The target was a thioredoxin family protein from Bacillota.

Target sequence: MKEITYFYLKGCPYCRKADVLIERLIGENPHFADIPITKIEESENPEIAESYDYYYVPCLWIGQEKLHEGAPTKEQMRKALERALEE

Starting nanobody, numbered sequentially along the chain: QVQLVESGGGSVQAGGSLRLSCAASGKPLSDYELGWFRQAPGKEREGVAALDTFVGTTYYADSVKGRFTVSLDNAKNTVYLQMNSLKPEDTALYYCAASDDVPNATLRESDYEYWGQGTQVTVSA

Modelled complex:
């Protein structure tokens, strides 16, 4: 399984929504809990965040493959987690 | 799974006010996008008001703008619909609804997965 890099900002309501949705999806499918997710606060890590091509948080990546950018839905978060479980 | 129960319906004369309540159990309402819907006899169910709980934005059908206000009390895990200047055309069965699968709250019935049983509002001329 693959590691997700997850850029966020403190106080971002859409990032709080992504967190809620991911927690709910883990409760529905425990295999999602095995996915390593590295959360990076972009204002505290500008050099790292600048190496990725995005404008909006929450933003999720596997390596340089963008999985999601912006306001999330549950289905978008599910697809990102499923992508990380793929071989 | 969130469970929703509406209350506060009743009969009122035109020009009157009512406050509908939708109490939730199981999950906090602040984790969902929320909506109020209504169905008048012989008509399709229509969106009335919506609350994007994450960003705090509200949306209203044109027919109720300026008269209805949606709000959320997190401590009571209850969403309200304050209905002022009621008209006979507002007579309907009112439902609250919740969704966790939309980017923002909407007035589209099909975007909501969890529904209450409804509370009747009757406005007499």
């Amino acid at each position: 399984m693959k590691e997700i890099t997850y850029f966020y900002l403190k106080g971002c309501p859409y990032c709080r929504k992504a967190d809620v949705l991911i927690e709910r999806l883990i409760g529905e499918n425990p295999h999602f809990a095995d996915i390593p997710i590295t959360k990076i606060e972009e204002s505290e890590n500008p050099e790292i965040a600048e190496s990725y091509d995005y404008y909006y948080v929450p933003c999720l990546w596997i390596g340089q493959e963008k999985l999601h950018e912006g306001a999330p839905t549950k289905e978008q978060m599910r697809k990102a987690l499923e992508r990380a479980l793929e071989e | 799974q969130v469970q929703l129960v509406e209350s506060g319906g009743g009969s009122v004369q035109a020009g009157g006010s009512l406050r509908l309540s939708c109490a939730a159990s199981g999950k906090p309402l602040s984790d969902y996008e929320l909506g109020w819907f209504r169905q008048a006899p012989g008509k399709e169910r229509e969106g009335v008001a919506a609350l994007d709980t994450f960003v705090g934005t509200t949306y209203y059908a044109d027919s109720v703008k300026g008269r209805f206000t949606v709000s959320l009390d997190n401590a009571k895990n209850t969403v309200y619909l304050q209905m002022n200047s009621l008209k006979p055309e507002d007579t309907a069965l009112y439902y609250c609804a919740a969704s966790d699968d939309v980017p923002n709250a909407t007035l589209r019935e099909s975007d909501y997965e969890y529904w209450g049983q409804g509370t009747q509002v009757t406005v007499s001329a």

All structures and binding effects described here were predictions from modelled interfaces, not measurements.

## Candidate 1: N104H

The substitution N104H, in the binder's CDR3, was expected to help. Asparagine had hydrogen-bonded to target Y14. Histidine kept that bond and also packed against the tyrosine, while binder P103 gained contact with target A71. A ring with polar nitrogens can do both jobs, which probably suited this aromatic neighbour. This candidate became the current lead.

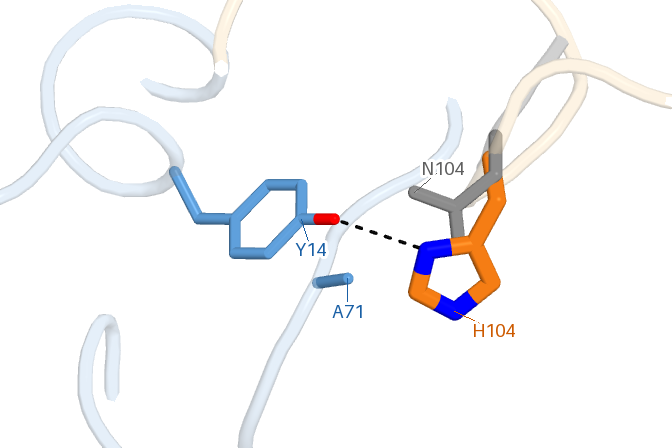
N104H near target Y14 and A71, with the old side chain gray, the new one orange and target residues blue. Only one of the repeated predictions is pictured each time, with dashes for its possible hydrogen bonds; the text counts only contacts that most of the models share.

## Candidate 2: D100S

With D100S in CDR3, predicted affinity was much lower. Aspartate had formed salt bridges with target R24 and K74. Serine still hydrogen-bonded to R24 and kept the backbone-to-backbone bond with K74, but had no charge to pair with either. These basic residues evidently favored an acid, and the lead kept D100.

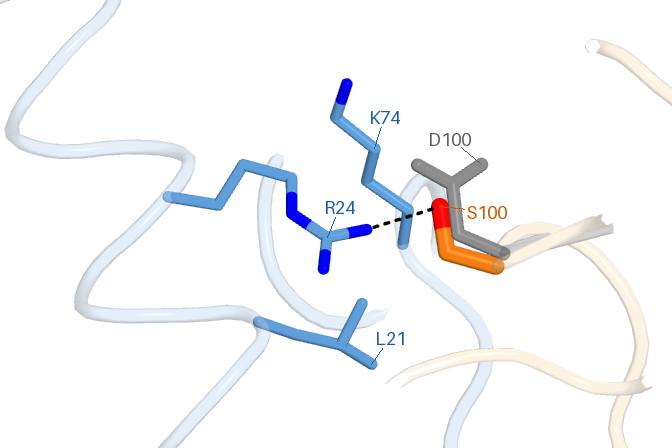
D100S with target L21, R24 and K74.

## Candidate 3: F54V, D101H, P103M

Combining F54V in CDR2 with D101H and P103M in CDR3 was expected to hurt badly. In the lead, F54 lay against target R16 and K17, D101 hydrogen-bonded to target T73 and the backbone of K74 and E75, and P103 contacted target K17, A71 and T73. The candidate could not be placed reliably, so its contacts were unknown and no one substitution could be blamed.

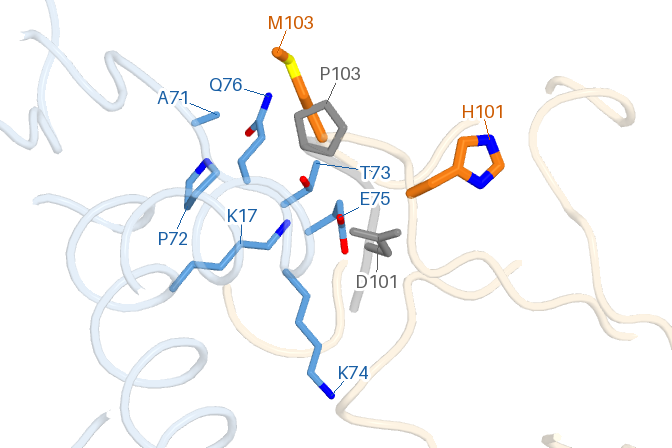
P103M and D101H with target K17 and the stretch from A71 to Q76.

## Candidate 4: Y32I, D52H, D100I

Predicted affinity fell sharply with Y32I in CDR1, D52H in CDR2 and D100I in CDR3. Y32 had rested on target R24, whereas D52 only grazed target Y14. No dependable binding mode emerged. Losing the charge at binder position 100 may have been enough, as with serine, though the other changes could have contributed.

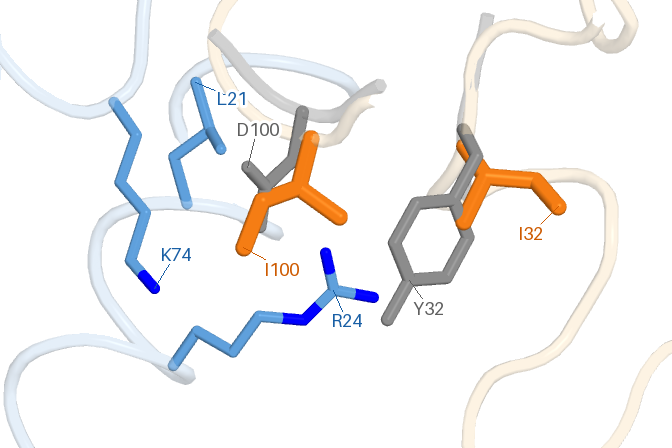
D100I and Y32I, laid onto the lead's pose, with target L21, R24 and K74.

## Candidate 5: D31P, D52Y, D101Y

D31P in CDR1, together with D52Y and D101Y, gave far lower predicted affinity. D31 had made salt bridges with target R16 and R24 and packed against V20. The model left this candidate's position uncertain. Exchanging three aspartates for proline and bulky rings may have cost both charge complementarity and fit on this basic surface.

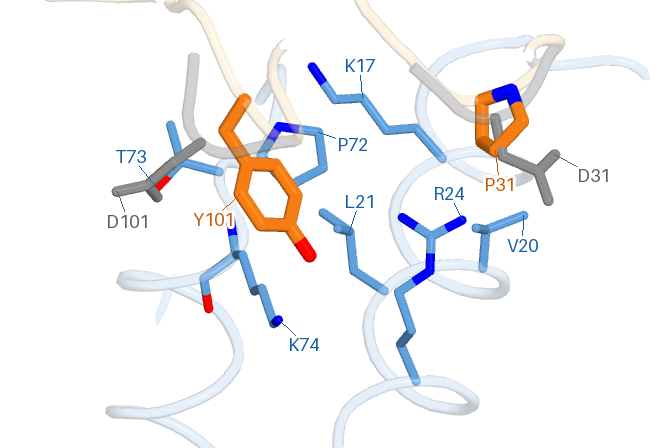
D101Y and D31P, overlaid on the lead's pose, near target K17, V20, R24, T73 and K74.

## Candidate 6: D100E, D101S, P103D

The CDR3 substitutions D100E, D101S and P103D were expected to hurt. The longer E100 still paired with target R24 but lost its bonds to K74, and S101 made no lasting contact. D103 kept proline's contacts with target K17 and T73 and bonded to the K74 backbone, but no longer touched A71.

Elsewhere, binder V102 lost its backbone bond to target K17 and binder H104 left target Y14, although binder F54 gained contact with target V20. The loop seemed to have shifted, suggesting that geometry mattered as well as charge. The lead was unchanged.

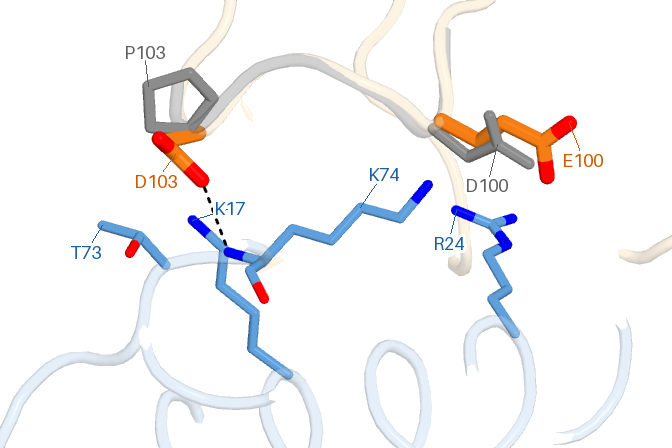
P103D and D100E with target K17, R24, T73 and K74, the old binder laid onto the new pose.

## Candidate 7: S30T, D52R, F54L

For S30T in CDR1 with D52R and F54L in CDR2, predicted affinity was far lower. The backbone of S30 had hydrogen-bonded to target R16, beside the surface covered by binder F54. No trustworthy complex was obtained. Adding arginine near a basic face and removing the aromatic ring were both plausible causes.

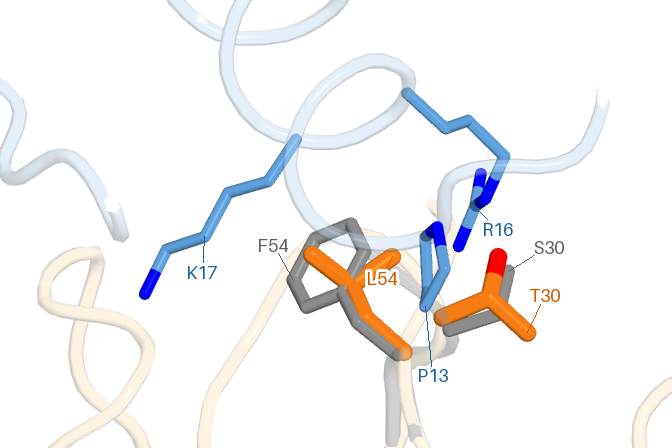
F54L and S30T, superimposed on the lead's pose, with target P13, R16 and K17.

## Candidate 8: D31Q, Y32R, D100L

Together, D31Q, Y32R and D100L were expected to hurt greatly. All three original side chains had engaged target R24, the aspartates through salt bridges and the tyrosine through packing. The new contacts could not be established, but removing the acids and adding a positive charge probably made this patch repulsive.

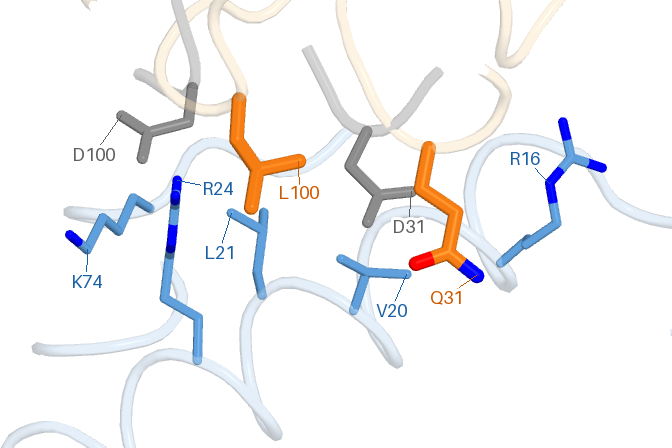
D100L and D31Q with target R16, V20, L21, R24 and K74.

## Candidate 9: Y32W, E33D, D101N

Predicted affinity was higher with Y32W and E33D in CDR1 and D101N in CDR3. W32 took over the packing on target R24, and the shorter D33 preserved the salt bridge to target K17. N101 retained the hydrogen bonds to target T73 and the backbone of K74 and E75, and also packed on K74. Binder P103 lost contact with target A71.

These conservative changes kept each position's role, though this comparison could not divide the credit. All three were carried into the new lead.

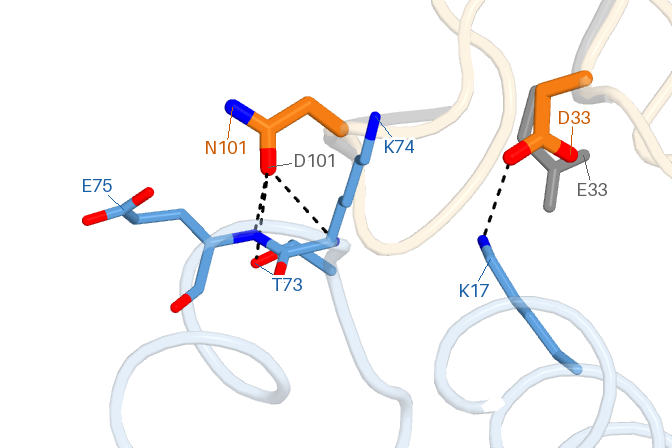
D101N and E33D with target K17, T73, K74 and E75.

## Candidate 10: W32Y

Restoring tyrosine through W32Y was expected to hurt. Either ring packed on target R24, but with tyrosine the backbone of binder D31 lost its hydrogen bond to that arginine. Tryptophan's broader face may have held R24 in a better position. This reversal isolated a benefit of W32, which stayed in the lead.

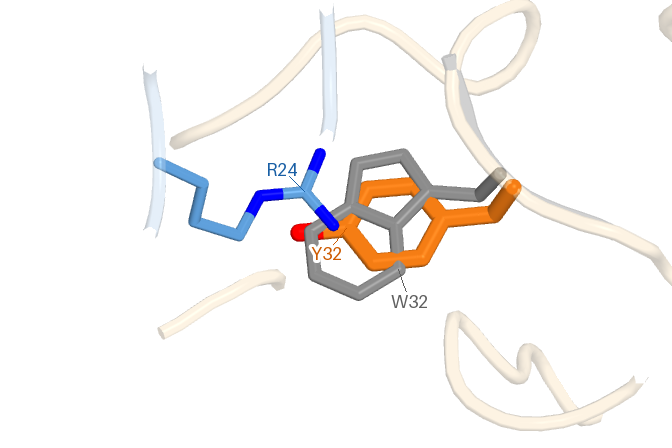
W32Y beside target R24.

## Candidate 11: D31S, F54Y, N101R

The set D31S, F54Y and N101R lowered predicted affinity steeply. It removed the acid paired with target R16, added a hydroxyl to the ring lying on target R16 and K17, and put arginine where asparagine had fitted against target K74. The binder's placement was unresolved, so unfavorable charge was only a possible explanation.

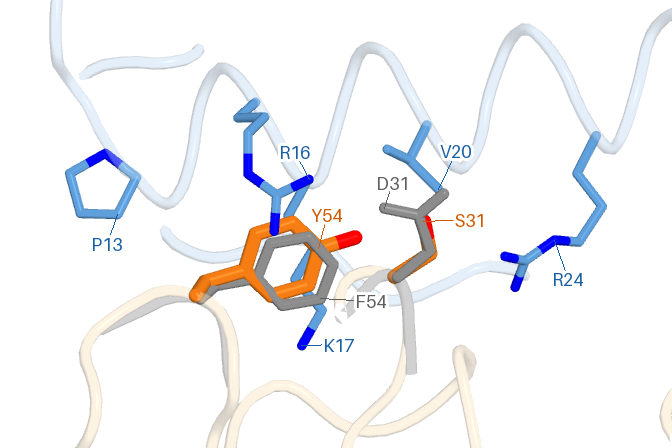
F54Y and D31S, laid onto the lead's pose, with target P13, R16, K17, V20 and R24.

## Candidate 12: D52S, F54K, D100Y

D52S, F54K and D100Y were jointly expected to hurt severely. D52 had contributed little direct contact, but lysine replaced the ring next to target R16 and K17, and tyrosine replaced the acid bridging target R24 and K74. No convincing pose was found, and either change could have disrupted binding to these positive residues.

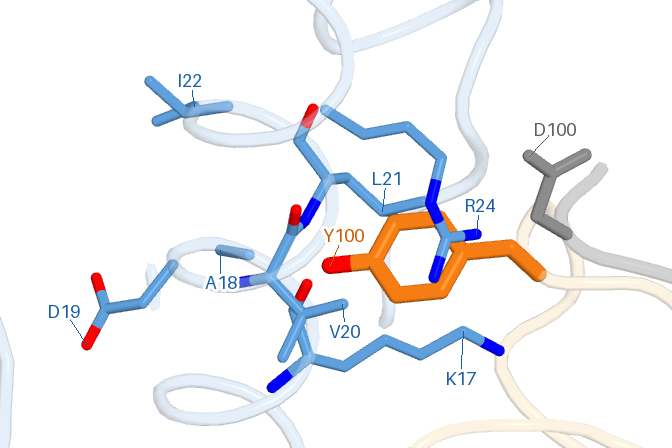
D100Y, overlaid on the lead's pose, near target K17, V20, L21 and R24.

## Candidate 13: E113D

E113D, late in CDR3, left predicted affinity essentially unchanged. Neither acid made steady contact with the target, so shortening the side chain had little to alter. The lead retained E113.

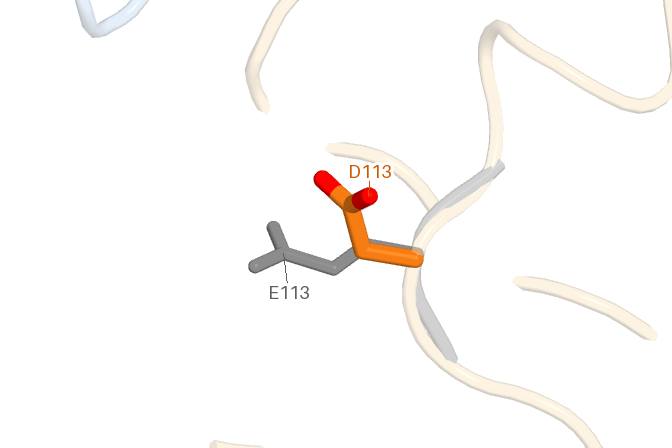
E113D, with no target residue close enough to be drawn.

## Candidate 14: W32Y, N101D, V102T

Predicted affinity dropped a long way with W32Y, N101D and V102T. Y32 still packed on target R24, but the backbone bond from binder D31 to R24 disappeared again. D101 kept its contacts with target K74 and E75 and lost the bond to T73. T102 preserved valine's backbone bond to target K17.

The drop exceeded that for W32Y alone, implicating one or both CDR3 substitutions. These modest contact changes did not fully explain its size.

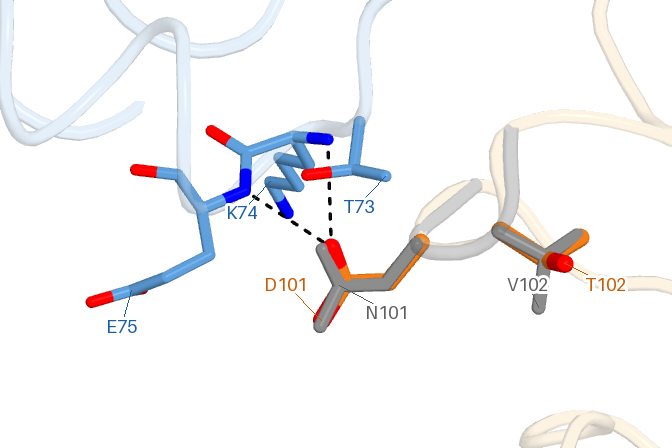
N101D and V102T with target T73, K74 and E75.

## Candidate 15: P28I, D31E, S99T

P28I and D31E in CDR1, with S99T in CDR3, were expected to help. Binder positions 28 and 99 had no steady target contact before or after. E31 kept the packing on target V20 and the backbone bond to R24, but lost the salt bridge to R16. Binder S30 also lost its bond to R16.

In exchange, binder F54, D100 and P103 gained packing on target V20, L21 and A71, respectively. A small reseating onto nonpolar surface may have outweighed the polar losses, although no substitution could be credited alone. This became the current lead.

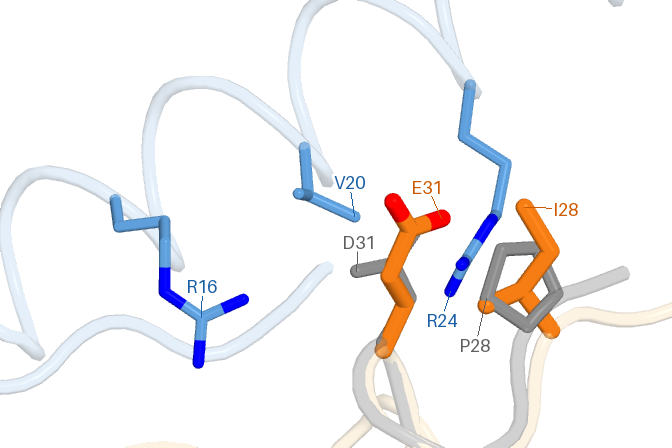
D31E and P28I with target R16, V20 and R24.

## Candidate 16: W32G, F54Y, D100N

With W32G, F54Y and D100N, predicted affinity was much lower. Glycine removed the ring that covered target R24, asparagine neutralized the acid paired with target R24 and K74, and tyrosine altered the ring beside target V20. The candidate had no reliable docked arrangement. Stripping both packing and charge from around R24 was a likely cause.

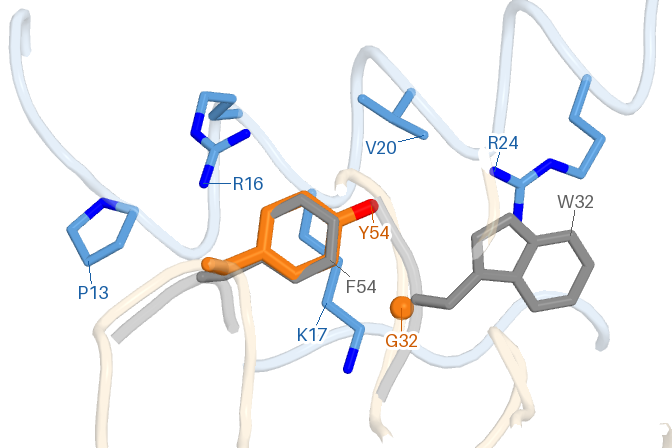
F54Y and W32G, superimposed on the lead's pose, with target P13, R16, K17, V20 and R24.

## Candidate 17: F54Y, V55Y, N101S

F54Y and V55Y in CDR2, combined with N101S, were expected to hurt. Y54 stayed on target R16 and K17 but traded V20 for P13. Y55 packed on target P13 and Y14, as valine had, and binder D52 gained a hydrogen bond to Y14. S101, however, only brushed target T73 and lost asparagine's hydrogen bonds. Serine was probably too short, as candidate 6 had also suggested, though the tyrosines may have shared the cost. The lead was retained.

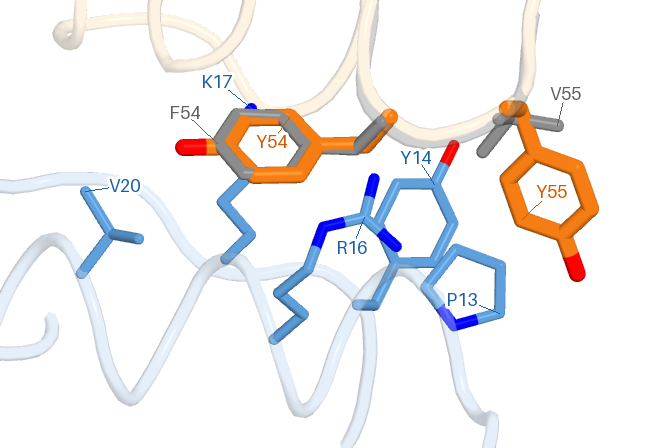
F54Y and V55Y with target P13, Y14, R16, K17 and V20.

## The resulting design

Candidate 15 was the best overall, with a confidently modelled interface and far higher predicted affinity than the starting nanobody. It carried P28I, D31E, Y32W, E33D, S99T, D101N and N104H.

Final sequence: QVQLVESGGGSVQAGGSLRLSCAASGKILSEWDLGWFRQAPGKEREGVAALDTFVGTTYYADSVKGRFTVSLDNAKNTVYLQMNSLKPEDTALYYCAATDNVPHATLRESDYEYWGQGTQVTVSA

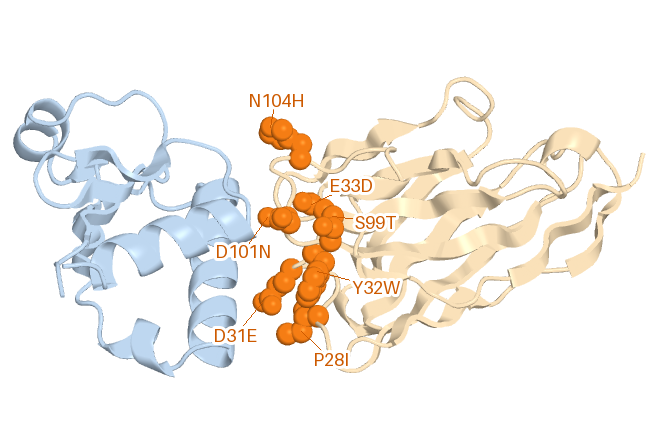
The final complex, with the target pale blue, the binder pale orange and side chains that differ from the start as orange spheres.

## What the target favored

The predictions favored a binder that met the target's basic helical surface with both acids and aromatic rings. Single substitutions gave the clearest evidence, supporting binder D100 against target R24 and K74, W32 over target R24, and H104 for both bonding and packing with target Y14.

Other preferences were inferred from contacts and combined substitutions. Binder position 33 held an acid for target K17, and position 101 suited asparagine or aspartate, able to reach target T73 and the backbone of K74 and E75. Binder E31, F54, V55 and P103 supplied packing across target P13, Y14, R16, K17, V20, A71 and T73, while the backbone of binder V102 and P103 bonded to target K17.

The predictions argued most strongly against removing the negative charge at binder position 100. Combinations that added positive charge near this face, replaced binder F54, or put serine or a bulky residue at binder position 101 also fared poorly, although those effects were never isolated.